# Side-chain swaps in an antibody against a bacterial DUF5069 protein

The target was a bacterial protein containing a DUF5069 domain. The site was a mostly helical surface with connecting loops, and the binder was an antibody variable fragment.

Target sequence: MFVSPYEKVGGLVWFPRMLRKIRLRAEGRLPEEYHAYMGLGFDRRCLRFLRIEHEALVARVLAGGSDDEILEWACTHGHRPSETEILVWNEYMIKRGWRDTDAPASEFPEYKEQYGLGHRSDILTFFDFYEVDEGRRP

Starting antibody: VH: QVQLQQSGPRLVRPSQTLSLTCAISGDSVSSTGSLWNWIRQSPSRGLEWLGYTHFRKRVLNDYAVSVKSRITVNPDTSRNQFTLQLNSVTPEDTALYYCARTKGLNGLNYWGQGTLVTVSS VL: QSALTQPASVSGSPGQSITISCTGTSSDDVSMHHASWYQQHPDKAPKVLLYYVSKRPSGVSSRFSGSKSGNTASLTISGLQAEDQADYHCSSLTDFVRVVFGGGTKLTVL

Here is the predicted structure of the unmutated complex.
């Protein structure tokens, strides 16, 4: 159902997954428990990194086109990241949940425990948690 | 159509546990897309969100940082209700406590009637 | 300490329009795109007026409208009436769908 958080477009992780959720919502296929999360969490981090608004992105996605085309729109209407900014974004995002000091992310071990995965010492990040929880990784 | 009815003691002594119950009619505590919140209100702090419980494959909880070490919110599907437990209370926990529902993007669209809880010797 | 700042009070006369602001103050984590507004009369629970910035639940008068510019959400009450005298709370969401509230605004109808 969901795209892996590791999936890239234009070298950026997460953005394909954010677009997939918007499409699923428009098709009536996004489970209701996810509706309040749209544009929040990592979606919001991505929106701020690209300096675009969620409502504008939703409208652009619903107008159609590929992930590459939508990313180009985001870059021209917001911010086009440099190669260094892409590296920093990707490395930051794939490590969220591990050694974070800010309150939501620093609580990842408790979050993982609530999903019944507290015993899994190999799951240290939200990205890897999503891979296991969504069945892409054992 | 959805109604939230609160119950629980109104006087709690310092160091004890504050326990409140919110009974739900017109919806199910296990309904996907609904978050079942506790909020309190005092003159000094205004409205303060404390936490919620919701179902996403299983029961999930989230709490405000300020109370996280002391709070538990639990659903009870057999009675169609959810509870607040706040441990080790002090007079600073004196407030008007509300339960409330969030559904999708609709904000806090149904509220309980409120319970004034006094924490005093 | 509130992540959302509202004026403490506003006043207006019957028939006027008034606007109450709500600004995210110190948190990159608060989404004003998810702003909501609640009306609270004395001794009553809050009641949702607006959610998702500008959407009105069924039964809420079109005299209540909302908007957002940058990091500031606004509630506008047109055609002010005596029964509009109440406290008004703004609220929004953080990244993990945690709820934050503003300090509240007391509206006096003169």
């Amino acid at each position: 159902m969901f795209v892996s958080p590791y999936e890239k477009v234009g070298g950026l992780v997460w953005f394909p997954r954010m677009l997939r959720k918007i499409r699923l919502r428009a098709e009536g296929r996004l489970p209701e428990e996810y509706h309040a999360y749209m544009g929040l969490g990592f979606d919001r981090r991505c929106l701020r990194f690209l300096r675009i608004e969620h409502e504008a992105l939703v409208a652009r996605v619903l107008a159609g086109g590929s992930d590459d085309e939508i990313l180009e729109w985001a870059c021209t209407h917001g911010h086009r990241p440099s190669e260094t900014e892409i590296l920093v974004w990707n490395e930051y995002m794939i490590k969220r949940g591990w050694r974070d000091t800010d309150a939501p992310a620093s609580e990842f071990p408790e979050y993982k425990e609530q999903y019944g995965l507290g015993h899994r010492s190999d799951i240290l990040t939200f990205f890897d948690f999503y891979e296991v929880d969504e069945g892409r990784r054992p | 159509q959805v109604q939230l009815q609160q119950s629980g003691p109104r006087l709690v002594r310092p160091s004890q546990t504050l326990s409140l119950t919110c009974a739900i009619s017109g919806d199910s505590v296990s309904s996907t897309g609904s978050l079942w919140n506790w909020i309190r209100q005092s003159p000094s702090r205004g409205l303060e969100w404390l936490g919620y419980t919701h179902f996403r494959k299983r029961v999930l909880n989230d709490y405000a940082v300020s109370v996280k070490s002391r709070i538990t919110v639990n659903p009870d599907t057999s009675r169609n209700q959810f509870t607040l437990q706040l441990n080790s209370v002090t007079p600073e926990d004196t407030a008007l406590y509300y339960c409330a529902r969030t559904k999708g993007l609709n904000g806090l669209n149904y509220w309980g009637q409120g319970t004034l809880v006094t924490v005093s010797s | 300490q509130s992540a959302l700042t509202q004026p403490a009070s506003v006043s207006g006369s019957p028939g006027q329009s008034i606007t109450i602001s709500c600004t995210g103050t110190s948190s990159d984590d608060v989404s004003m795109h998810h702003a909501s507004w609640y009306q609270q009369h004395p001794d009553k629970a809050p009641k949702v007026l607006l959610y998702y910035v500008s959407k009105r639940p069924s039964g809420v008068s079109s005299r209540f409208s909302g908007s957002k510019s940058g990091n500031t959400a606004s509630l506008t009450i047109s055609g002010l009436q005596a029964e509009d005298q109440a406290d008004y709370h703004c609220s929004s969401l953080t990244d993990f769908v945690r709820v934050v509230f503003g300090g509240g605004t007391k509206l006096t109808v003169l």

Residues are numbered sequentially along each chain. The target site combined acidic residues (Glu33, Glu107, Asp133), a basic cluster (Arg44, Arg45, Arg48) and hydrophobic surfaces (Tyr37, Leu40, Tyr115). All structures and outcomes were computed, and nothing was measured in a laboratory. Each round began from the baseline, the best design up to that point.

## Round 1: light-chain valine 97 to tryptophan

Val97, in CDR-L3, rested against target Ala36 and Tyr37. Swapping it for tryptophan left predicted affinity about the same, so the baseline stood. The larger side chain touched target Tyr37 and Leu40, apparently trading one hydrophobic contact for another of similar value.

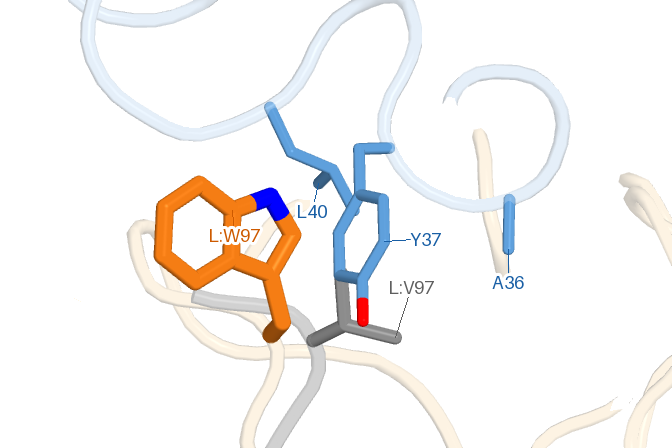
Light-chain valine 97 (gray) to tryptophan (orange), with target Ala36, Tyr37 and Leu40 in blue. In every panel, a dashed line is a polar contact in that particular model; the text follows the consensus of the predictions, so the two can differ.

## Round 2: light-chain threonine 94 to arginine

Thr94, also in CDR-L3, only grazed target Leu40. The arginine variant ranked far worse and was dropped. It could not be placed reliably on the target, so its contacts were unknown. A long, charged side chain may have disturbed a loop shape that the compact threonine supported.

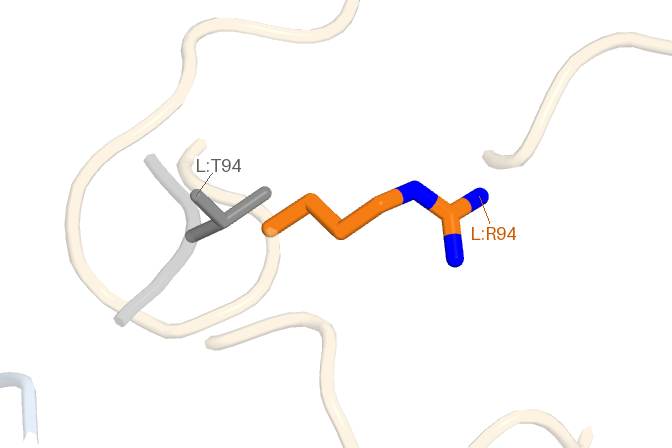
Light-chain threonine 94 to arginine, overlaid on the baseline pose, with no target residue near enough to draw.

## Round 3: light-chain aspartate 29 to glutamate

In CDR-L1, Asp29 formed a salt bridge with target Arg45. Lengthening it to glutamate was predicted to leave binding essentially unchanged, and aspartate stayed. Glu29 lost the bridge and merely brushed target Arg44. The bridge probably contributed little, as is common for ion pairs exposed to water.

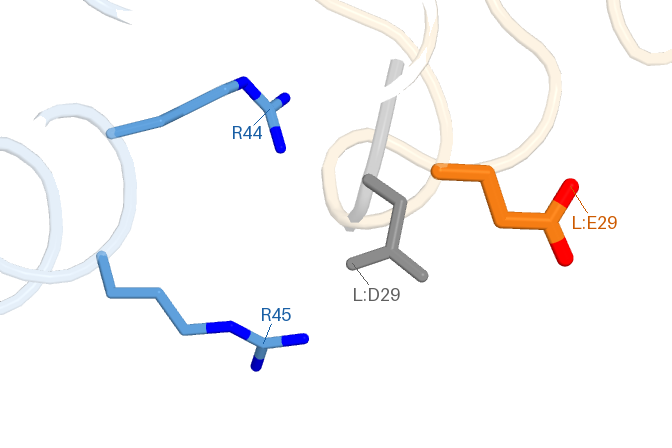
Light-chain aspartate 29 to glutamate, beside target Arg44 and Arg45.

## Round 4: light-chain histidine 34 to phenylalanine

His34 of CDR-L1 lay against target Leu40. Phenylalanine was predicted to destabilize the complex severely, and histidine was retained. No dependable pose emerged to explain the loss. Phenylalanine offers a ring but lacks histidine's hydrogen-bonding nitrogens, so the position may have required polarity or a smaller ring.

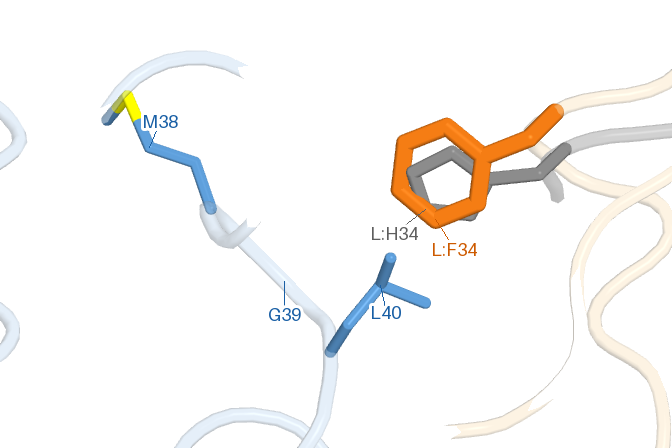
Light-chain histidine 34 to phenylalanine, with target Met38, Gly39 and Leu40.

## Round 5: light-chain aspartate 28 to glycine

Asp28 in CDR-L1 made a salt bridge with target Arg48, while its backbone hydrogen-bonded to target Arg44. With glycine, the design ranked about level with the baseline and did not replace it.

The salt bridge disappeared, but the backbone bond survived. Light-chain His33 and His34 also gained contacts with target His54 and Gly39, respectively. Either the acidic side chain mattered little or these adjustments made up for it.

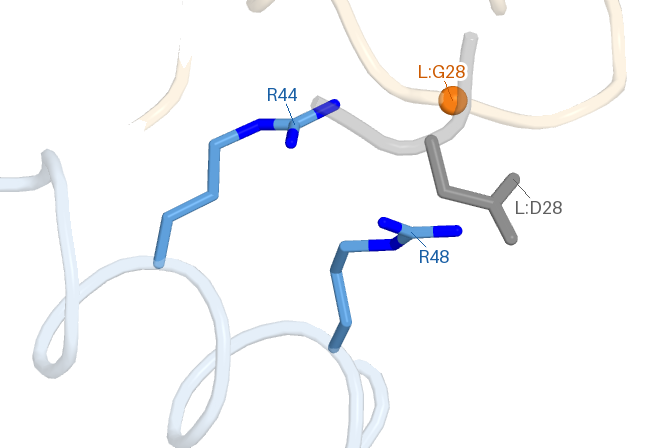
Light-chain aspartate 28 to glycine, near target Arg44 and Arg48.

## Round 6: light-chain serine 31 to arginine

Ser31, in CDR-L1, made only glancing contact with target Leu40 and Arg44. Predicted affinity decreased sharply with arginine, and the swap was discarded. The resulting pose was too uncertain to interpret. Plausibly, a bulky positive side chain beside the target's basic cluster caused crowding, repulsion or both.

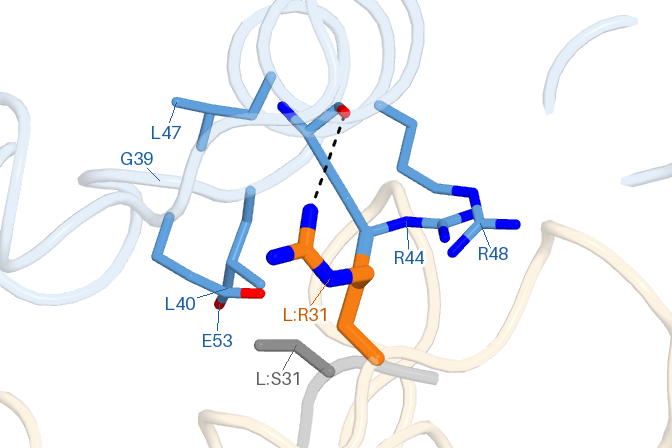
Light-chain serine 31 to arginine, among target residues including Leu40, Arg44, Arg48 and Glu53.

## Round 7: heavy-chain leucine 60 to isoleucine

Leu60 of CDR-H2 sat against target Gln114 and Tyr115. The modelled interface improved with isoleucine, and this variant became the baseline.

Ile60 touched the same partners, while elsewhere light-chain Ser31 settled against target Arg44. The local contacts did not explain the gain. Isoleucine branches closer to the backbone than leucine, which might have steadied the strand or refined the fit.

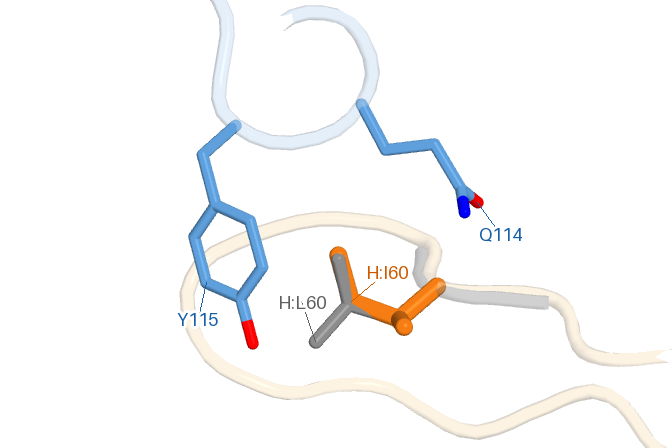
Heavy-chain leucine 60 to isoleucine, with target Gln114 and Tyr115.

## Round 8: heavy-chain arginine 58 to lysine

Arg58, in CDR-H2, leaned on target Tyr115 and hydrogen-bonded to its backbone. Lysine made no appreciable difference to predicted binding and was not adopted. It kept the packing but lost the hydrogen bond, suggesting that a long, basic side chain was sufficient here.

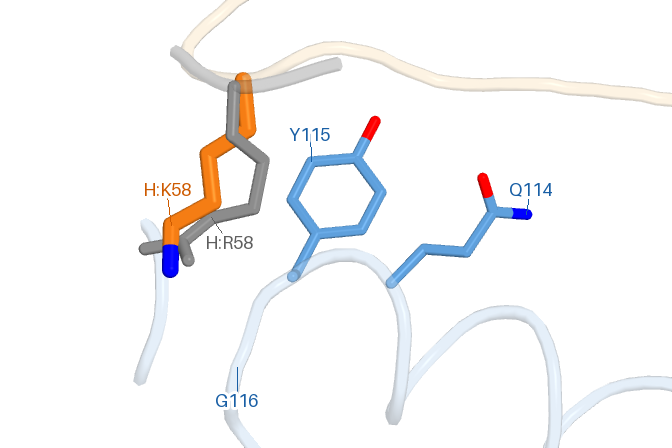
Heavy-chain arginine 58 to lysine, alongside target Gln114, Tyr115 and Gly116.

## Round 9: light-chain serine 31 to glycine and tyrosine 52 to arginine

Ser31 now rested on target Arg44, and Tyr52 of CDR-L2 skimmed target His54 and Glu55. Together, the swaps to glycine and arginine ranked about the same as the baseline, and neither was kept.

Gly31 only grazed target Arg44, as Arg52 did target Glu55. Light-chain His33 shifted from target Glu53 to His54. Opposing effects could have cancelled, but the result fitted the idea that position 31 accepted small residues more readily than large ones.

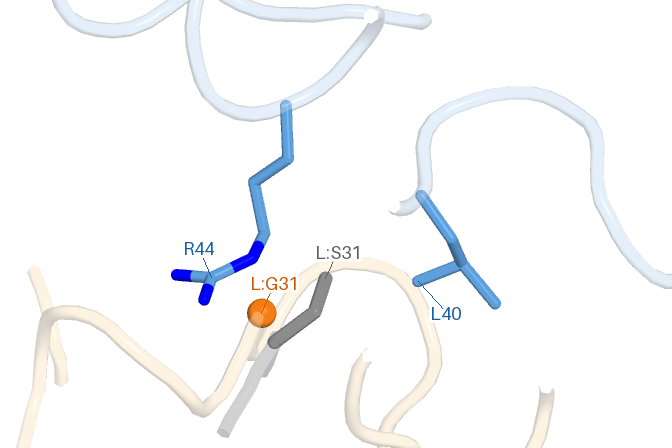
Light-chain serine 31 to glycine, with target Leu40 and Arg44.

## Round 10: light-chain leucine 93 to arginine

Leu93 in CDR-L3 made a hydrophobic contact with target Leu40. Arginine was predicted to strengthen binding and joined heavy-chain Ile60 in the baseline.

Arg93 still lay against target Leu40 and added a hydrogen bond to the backbone of target Ala36. Its hydrocarbon stem probably stood in for leucine while its polar tip reached a new partner. The gain came even though heavy-chain Leu105 lost its packing with target Ala36, and light-chain Ser31 with target Arg44.

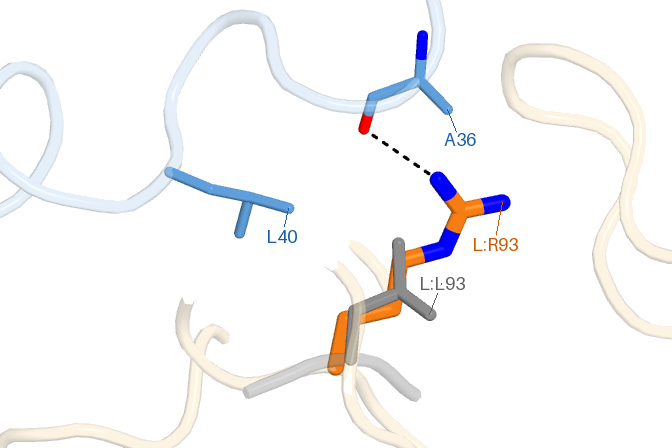
Light-chain leucine 93 to arginine, next to target Ala36 and Leu40.

## Round 11: heavy-chain threonine 32 to tyrosine

Thr32 of CDR-H1 touched target Glu33. With tyrosine the modelled interface deteriorated, so threonine remained. Tyr32 still contacted target Glu33, but heavy-chain His54 no longer packed there. The large ring may have displaced a useful neighbour without adding anything of its own.

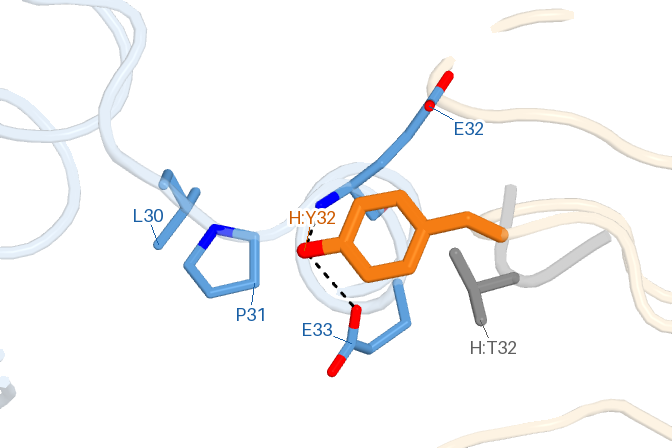
Heavy-chain threonine 32 to tyrosine, with target Leu30, Pro31, Glu32 and Glu33.

## Round 12: light-chain phenylalanine 96 to arginine

Phe96, in CDR-L3, nestled against target Pro104, Tyr111 and Phe126. Predicted affinity increased with arginine, which was carried forward.

Arg96 gave up target Phe126, kept Pro104 and Tyr111, and formed a salt bridge with Glu107. Elsewhere, heavy-chain Arg56 gained polar contacts with target Glu33 and Tyr115, and light-chain Asp95 switched its bridge from target Arg45 to Arg44. Arginine likely suited this spot because it could cover hydrophobic surface and also pair with the adjacent acid.

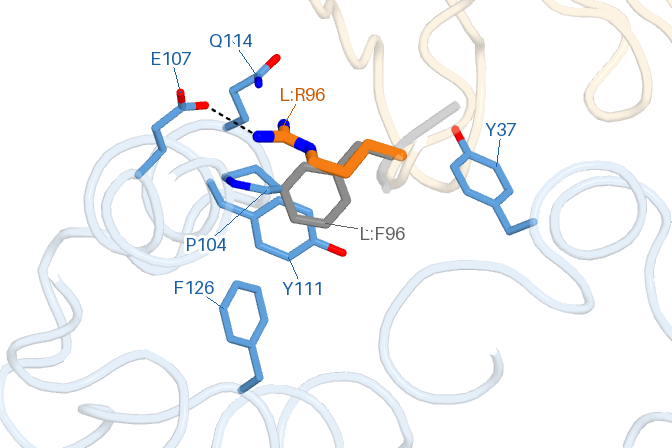
Light-chain phenylalanine 96 to arginine, among target residues including Pro104, Glu107, Tyr111 and Phe126.

## Round 13: heavy-chain threonine 102 to leucine and light-chain histidine 33 to glutamate

Thr102 in CDR-H3 had no consistent contact with the target, whereas His33 in CDR-L1 lay against target His54 and Glu55. The paired swaps were predicted to stabilize the complex, and both entered the baseline.

Heavy-chain Leu102 just reached target Ala36. Light-chain Glu33 packed against target Glu53 and His54 and hydrogen-bonded to the backbone of target His54 and Glu55. Backbone NH groups are good partners for a carboxylate, and they may have offset the nearby negative charge of target Glu53. Neighbouring CDR-L1 residues gained contacts with target Arg44 and Arg45, although heavy-chain Arg56 and light-chain Asp95 lost their recent salt bridges. Neither swap was tried alone, so the credit belonged to the pair.

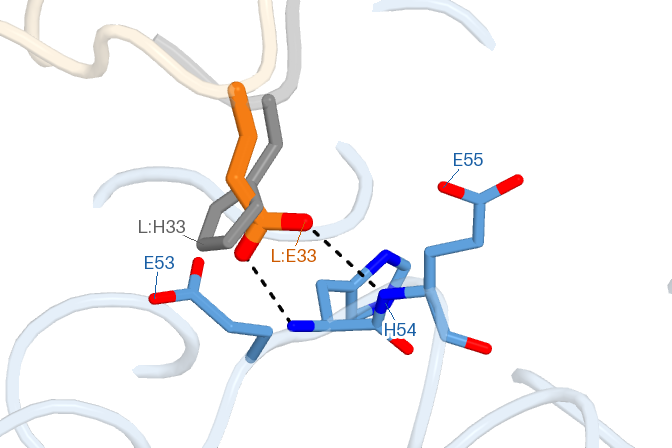
Light-chain histidine 33 to glutamate, with target Glu53, His54 and Glu55.

## Round 14: light-chain arginine 98 to lysine

Arg98 of CDR-L3 formed a salt bridge with target Glu107. The ranking hardly moved with lysine, and arginine stayed.

Lys98 made no persistent contact, and heavy-chain Lys68 also lost its bridge to target Glu107. However, heavy-chain Asp62 no longer sat close to that like charge, and light-chain Lys55 and Asp95 gained bridges to target Glu55 and Arg44, respectively. The losses and gains may have balanced.

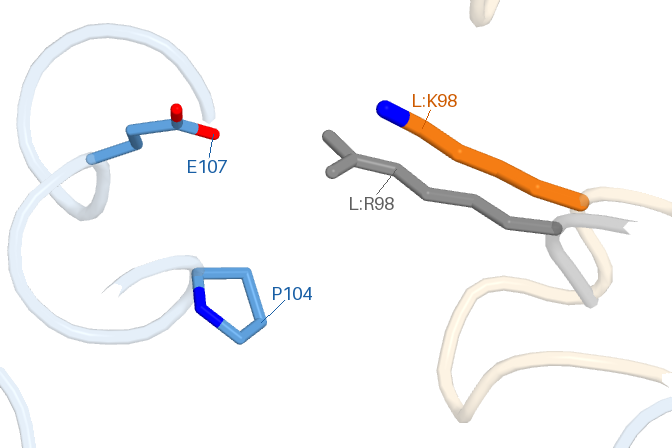
Light-chain arginine 98 to lysine, near target Pro104 and Glu107.

## Round 15: light-chain aspartate 28 to methionine

Asp28 still paired with target Arg48 and used its backbone to bond to target Arg44. Methionine was predicted neither to strengthen nor to weaken binding appreciably, so the baseline held. Met28 lost the salt bridge, lay against target Arg45 and hydrogen-bonded through its backbone to target Arg44 and Arg45. As with glycine, the backbone seemed to matter more than the side chain.

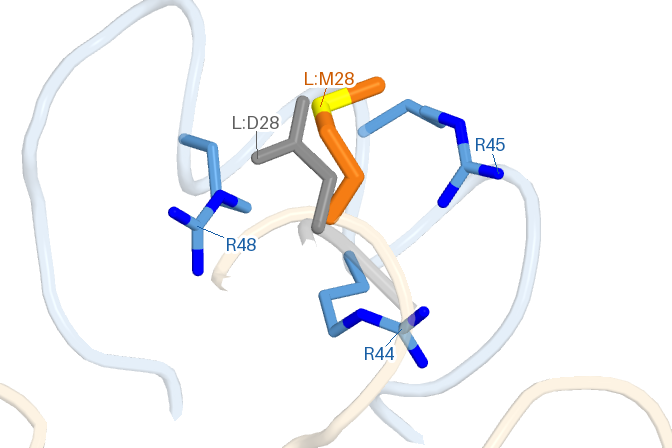
Light-chain aspartate 28 to methionine, beside target Arg44, Arg45 and Arg48.

## The resulting design

The best design was the baseline from round 13, which ranked far better than the start and had a confidently predicted interface. Its heavy-chain swaps were leucine 60 to isoleucine and threonine 102 to leucine. Its light-chain swaps were histidine 33 to glutamate, leucine 93 to arginine and phenylalanine 96 to arginine.

Final antibody: VH: QVQLQQSGPRLVRPSQTLSLTCAISGDSVSSTGSLWNWIRQSPSRGLEWLGYTHFRKRVINDYAVSVKSRITVNPDTSRNQFTLQLNSVTPEDTALYYCARLKGLNGLNYWGQGTLVTVSS VL: QSALTQPASVSGSPGQSITISCTGTSSDDVSMEHASWYQQHPDKAPKVLLYYVSKRPSGVSSRFSGSKSGNTASLTISGLQAEDQADYHCSSRTDRVRVVFGGGTKLTVL

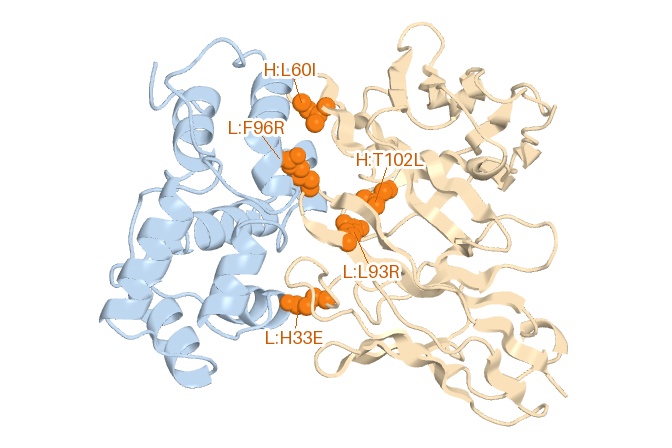
The whole final complex, with the target pale blue, the antibody pale orange and the side chains that differ from the start as orange spheres.

## What this target wants from a binder

The modelled interface rested mainly on CDR-L1, CDR-L3 and CDR-H2. In CDR-L3, the predictions favored arginine at light-chain 93 and 96, where it combined packing with a polar bond to the target's Ala36 backbone or Glu107 side chain. In CDR-H2, they favored isoleucine over leucine at heavy-chain 60, against target Gln114 and Tyr115. Nearby heavy-chain Tyr52, His54, Arg56 and Lys57 supplied aromatic and basic contacts around target Glu33, Tyr37 and Asp133, but were never varied.

In CDR-L1, the predictions favored a small residue at light-chain 31 and histidine at 34, which hydrogen-bonded to the target's Met38 backbone in the final model. Glutamate at light-chain 33 was favored together with leucine at heavy-chain 102. Light-chain 28, 29, 97 and 98 and heavy-chain 58 tolerated the alternatives tried, even when a salt bridge was lost.

The predictions argued strongly against arginine at light-chain 31 or 94 and phenylalanine at light-chain 34, and also against tyrosine at heavy-chain 32. Light-chain Ser31 and Thr94 had scarcely touched the target when they were enlarged, so sparse contact was no guarantee that a position could take a bigger side chain.